Interviewer: The target is a nucleoside phosphorylase domain-containing protein from Neosynechococcus sphagnicola.

Target sequence: MSALIDLILVPQGAEYQSVTQGARAVEMPNVKVLAVPVGLQPLRNYLYHWIHQDDFQKLHQPRIVIMGLCGSLQPVYGVGDGVIYRGCLSSQPSEKFQVCDSDFTARLQTRFPTLPLVTAWSSDRLMVTAQEKRHLGQTTGAAVVDMEGAAALEVLADTGASLAMVRVVSDDCHHDLPDITAALSLDGSLLPLPLALGLIRQPLAAARLIQGSWRGLTILRHLTTQLLTPDLEPS

Starting minibinder: FSKDDAKELIKIFKDILKEDDDDFDEEEKDILKKIIKYLEKLIEVDDDDEEKREELMEKIRELFIKFALRVLFGIPD

Designer: All structures and binding effects here are computed predictions, untested by experiment.

Interviewer: The first step edits the binder with R61K+A68F. What happens?

Designer: Predicted affinity decreases. In binder helix 3, A68 touches target I210, while the phenylalanine also reaches L199, A206 and L209, and binder K61 settles against target I200. However, binder F64 loses target I210, so the new ring may compete with its neighbor.

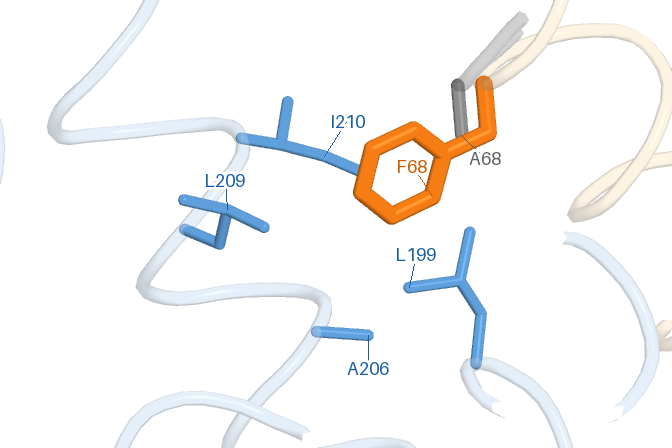
A68F beside target L199, A206, L209 and I210, with the old side chain gray, the new one orange and target residues blue. Each close-up shows one of several predicted models, with close polar atoms joined by dashes; the text counts only contacts that most of the models share.

Interviewer: What about F13N+D23E, both in helix 1?

Designer: The modelled interface deteriorates sharply. Binder position 13 trades packing on target A207 for a hydrogen bond to Q211. Binder E23 keeps the salt bridge to target R221 and adds a hydrogen bond to H222. These polar gains may not repay the lost nonpolar packing.

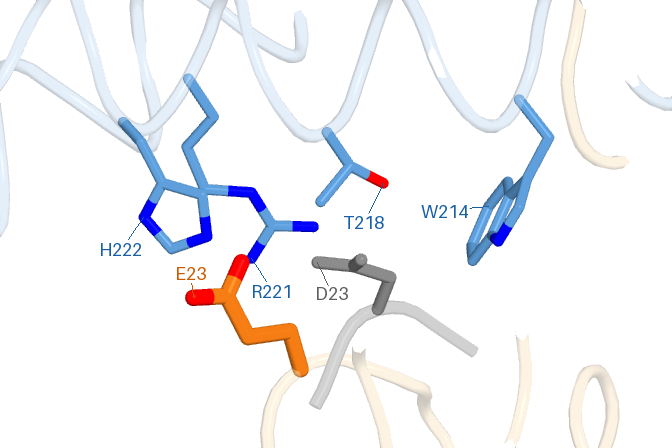
D23E with target W214, T218, R221 and H222.

Interviewer: And D20H+D46P?

Designer: Predicted affinity decreases. Binder D20, in helix 1, only grazes target W214, whereas histidine rests against W214 and R215. Binder loop position 46 has no lasting target contact either way. Binder L72 loses target I210, but neither edit can be singled out as the cause.

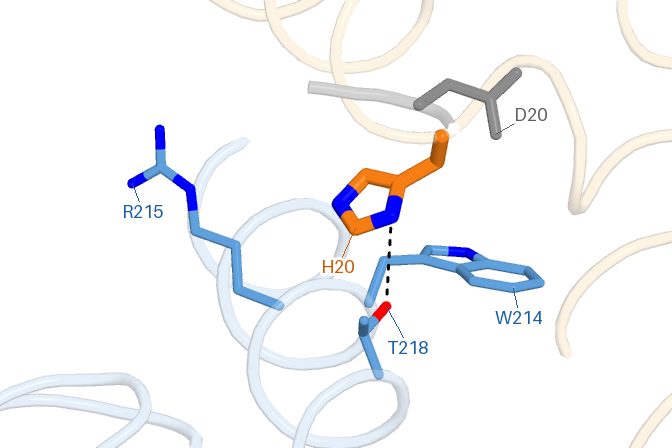
D20H with target W214, R215 and T218.

Interviewer: How does E8L+V71M fare?

Designer: There is a large decrease in predicted affinity. Binder position 8 still touches target L204, and methionine at 71, in helix 3, adds target I210 to the valine's contact with W214. The contacts don't explain the loss.

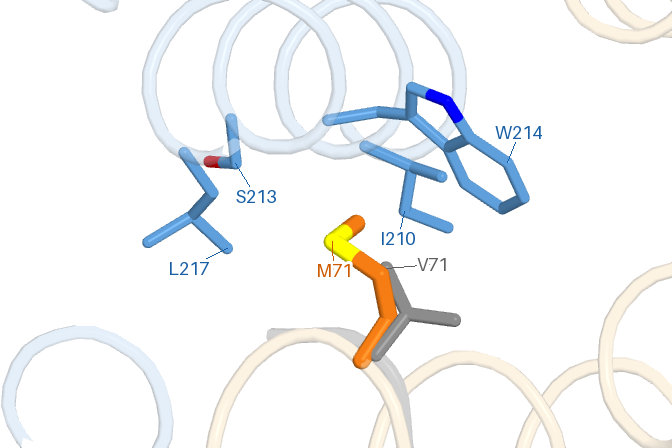
V71M with target I210, S213, W214 and L217.

Interviewer: What does F13M+A68L do?

Designer: The modelled interface deteriorates. Binder M13 gives up the ring's contact with target A207, and binder L68 meets target L199 instead of I210. Nearby, binder F64, I65 and V71 each lose some packing. Staying hydrophobic is apparently not enough when the shapes change.

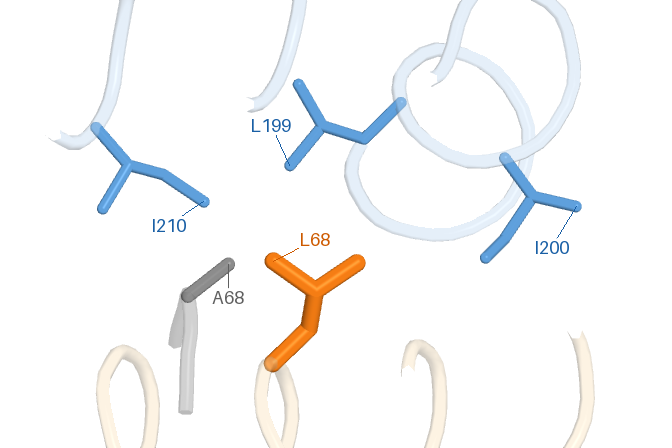
A68L with target L199, I200 and I210.

Interviewer: And E8L+V71Q?

Designer: Predicted affinity decreases steeply. Binder L8 stays on target L204, but the polar glutamine hardly reaches target W214, where valine packs. Both steps containing E8L fare badly, so losing that glutamate may matter, though it is never changed alone.

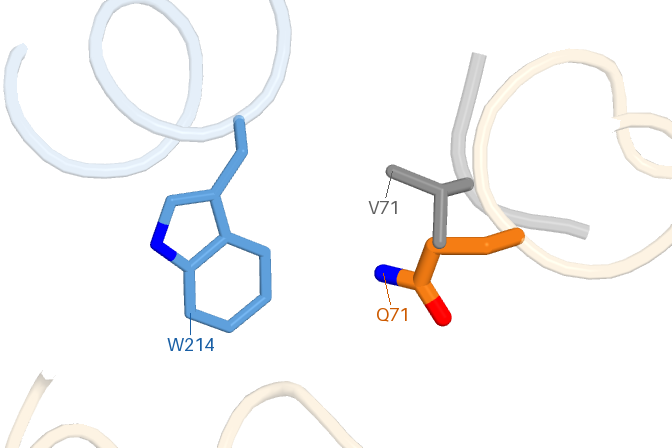
V71Q with target W214.

Interviewer: What comes of F13D+D23F?

Designer: The modelled interface deteriorates greatly. Binder D13 only brushes target A207, placing a charge where a nonpolar ring fits. Binder F23 lies against target W214 and L217 but cannot keep the salt bridge to R221. Either loss could contribute.

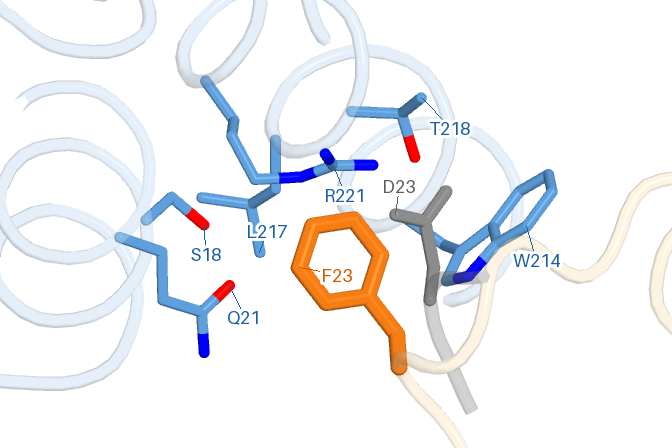
D23F with target residues including W214, L217 and R221.

Interviewer: Suppose the pair is F13D+L72I?

Designer: Again, predicted affinity decreases by a wide margin. Binder D13 has no steady hold on the target. In helix 3, isoleucine at 72 shifts the packing from target L209 and I210 to S213 and W214. Every replacement of binder F13 accompanies a loss, which suggests that its ring suits the surface at target A207.

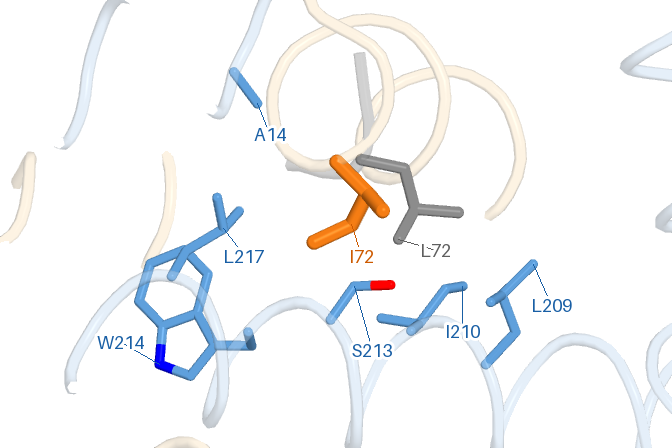
L72I with target residues including L209, I210, S213 and W214.

Interviewer: What about the lysines of I12K+R61K?

Designer: They bring a large deterioration of the modelled interface. Binder I12 sits on target A207 and Q211. Lysine hydrogen-bonds to Q211 but leaves A207 for target R208, where like charges may repel. Binder K61 again meets target I200, which the arginine only skims.

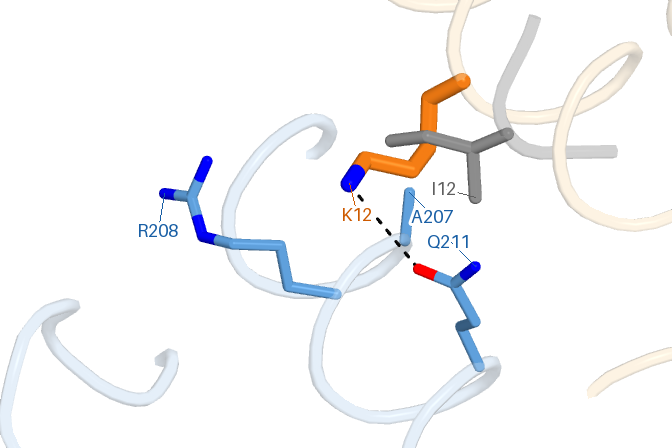
I12K with target A207, R208 and Q211.

Interviewer: How does D23E+F64Q turn out?

Designer: Predicted affinity decreases. Binder E23 retains the salt bridge to target R221 and also touches W214. Binder F64 covers target L199, A206 and I210; glutamine keeps only I210 of these and hydrogen-bonds to the backbone of target P203. This pair cannot tell us which edit is costly.

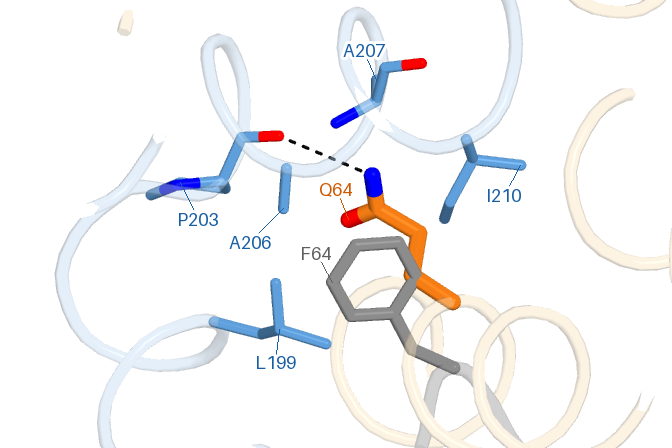
F64Q with target L199, P203, A206, A207 and I210.

Interviewer: And I12L+V71P?

Designer: The modelled interface deteriorates severely. The binder cannot be placed reliably, so the fate of its contacts with target A207, Q211 and W214 is unknown. Proline lacks the backbone NH that a helix uses for hydrogen bonding and may disturb the end of helix 3.

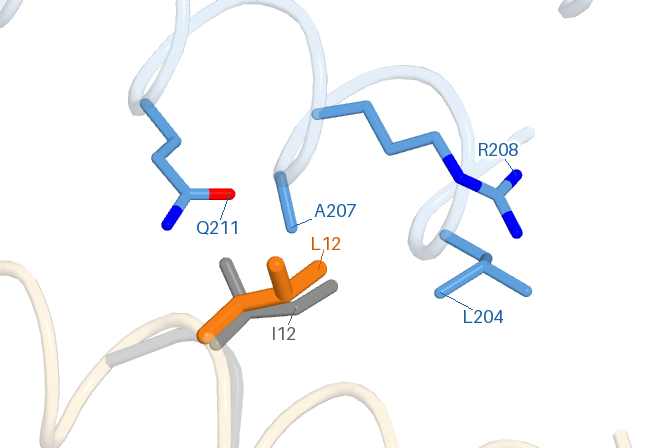
I12L with target L204, A207, R208 and Q211.

Interviewer: What follows from D20N+F67Y?

Designer: Predicted affinity decreases, so the starting design is still the running best. Binder N20 moves onto target W214 and hydrogen-bonds to T218. Binder Y67 keeps the phenylalanine's contact with target I210 and adds a hydrogen bond to W214. These apparent gains leave the result unexplained.

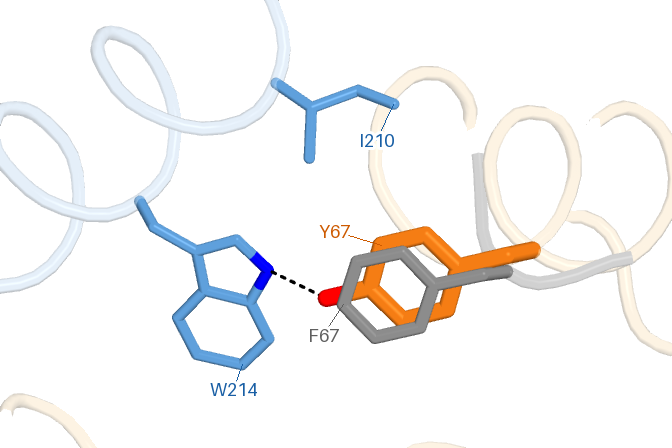
F67Y with target I210 and W214.

Interviewer: What about D20H+F64Q?

Designer: Predicted affinity increases greatly, and both edits enter the running best. Binder H20 rests on target W214, which the aspartate only grazes, and hydrogen-bonds to T218. Binder Q64 exchanges the ring's hydrophobic contacts for packing on target P203 and a hydrogen bond to its backbone. Binder V71 also gains a backbone hydrogen bond to target W214, and binder I75 reaches target P192.

Each edit appears earlier in a losing pair. They may work together by anchoring separate helices, or their earlier partners may mask a benefit.

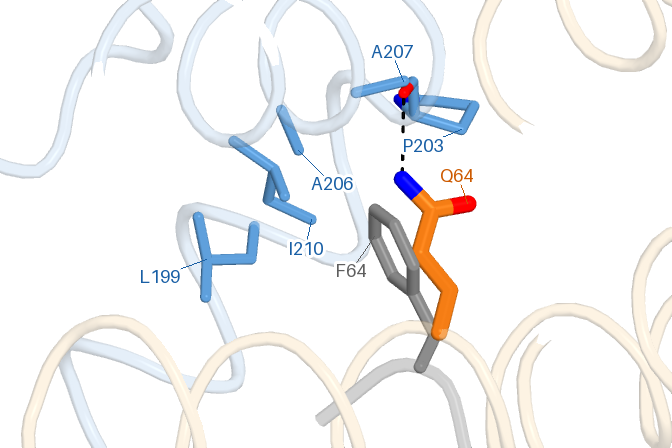
F64Q with target L199, P203, A206, A207 and I210.

Interviewer: On that new background, what does F24V+L69I do?

Designer: The modelled interface deteriorates markedly. Binder loop residue 24 still touches target W214 with its smaller side chain, but position 69 in helix 3 loses target L195. The new backbone hydrogen bond from binder V71 disappears too. Isoleucine branches closer to the backbone than leucine and may fit this spot poorly.

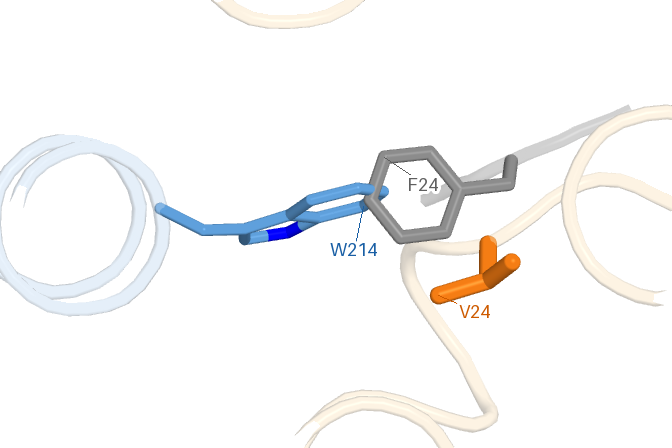
F24V with target W214.

Interviewer: And L72H+I75M?

Designer: A large decrease in predicted affinity follows. Binder H72 leaves target L209 and I210 for A14 and Q17, while binder loop residue 75 moves from target P192 to L184 and L190. A polar ring is plausibly a poor substitute for leucine on that hydrophobic patch.

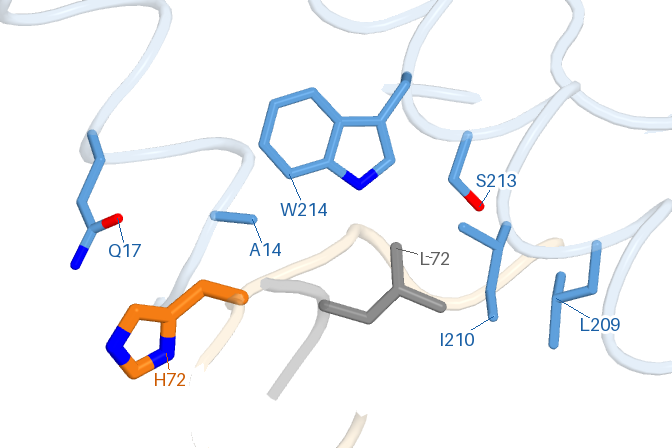
L72H with target residues including A14, Q17, L209 and I210.

Interviewer: How about I12L+E19Y?

Designer: The modelled interface deteriorates substantially. Binder L12 keeps target Q211 but loses A207. Tyrosine at 19, also in helix 1, forfeits the salt bridge to target R215 and finds no stable replacement. Binder H20 loses its hydrogen bond to target T218 as well, suggesting that the helix sits differently.

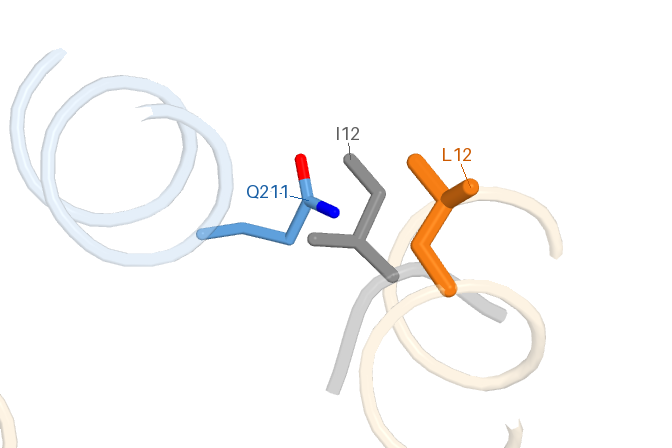
I12L with target Q211, the old binder laid onto the new pose.

Interviewer: What happens with A68E+V71T?

Designer: Predicted affinity increases, and both edits are kept. Binder E68 adds target A206 to the alanine's contact with I210, perhaps through the nonpolar stem of its side chain. Binder T71 scarcely meets target W214 and loses the backbone hydrogen bond, and binder D23 loses its salt bridge to target R221. Meanwhile, binder L72 gains target S213 and binder F73 gains target L199. That added packing may outweigh the losses, but neither edit can take the credit alone.

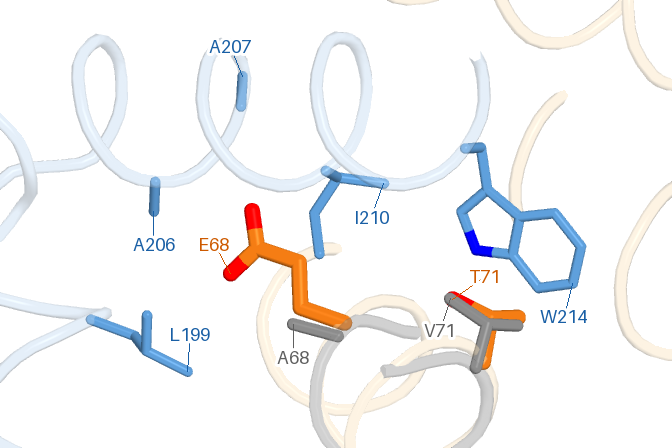
A68E+V71T with target L199, A206, A207, I210 and W214.

Interviewer: Which design is best overall?

Designer: The one carrying D20H+F64Q+A68E+V71T. Its predicted affinity is far above that of the start, and its interface is modelled with confidence.

Final sequence: FSKDDAKELIKIFKDILKEHDDDFDEEEKDILKKIIKYLEKLIEVDDDDEEKREELMEKIRELQIKFELRTLFGIPD

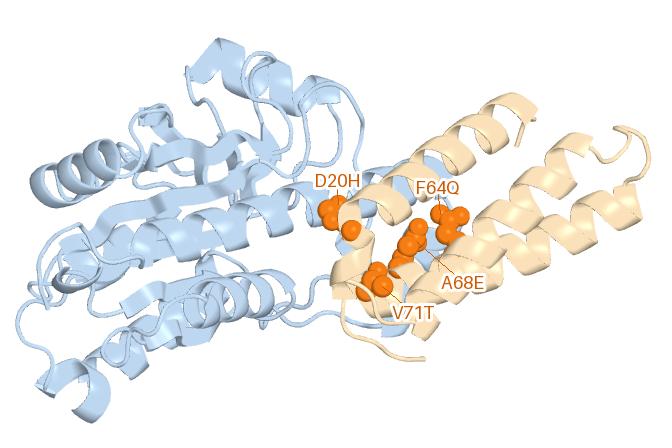
The whole final complex, with the target pale blue, the binder pale orange and side chains that differ from the start as orange spheres.

Interviewer: So what does this target want from a binder?

Designer: The predictions favor closely fitted hydrophobic side chains on two helices. In binder helix 1, I12, F13 and I16 cover target A207, I210 and Q211. In helix 3, binder I65, L69, L72 and F73 cover the nonpolar surface that includes target L195, L199, I200, L209 and I210.

Around that core, they favor acidic side chains at binder 8 and 19, facing target R208 and R215. They also favor histidine at binder 20, against target W214 and T218, together with glutamine at binder 64, bonded to the backbone of target P203. Glutamate at binder 68 is favored when paired with threonine at 71.

They argue against replacing binder I12, F13 or L72, even with similar residues, against large hydrophobics at 68, and against removing the charges at 8 and 19. All of this rests on paired edits, so each preference is an inference, and extra contacts alone do not ensure higher predicted affinity.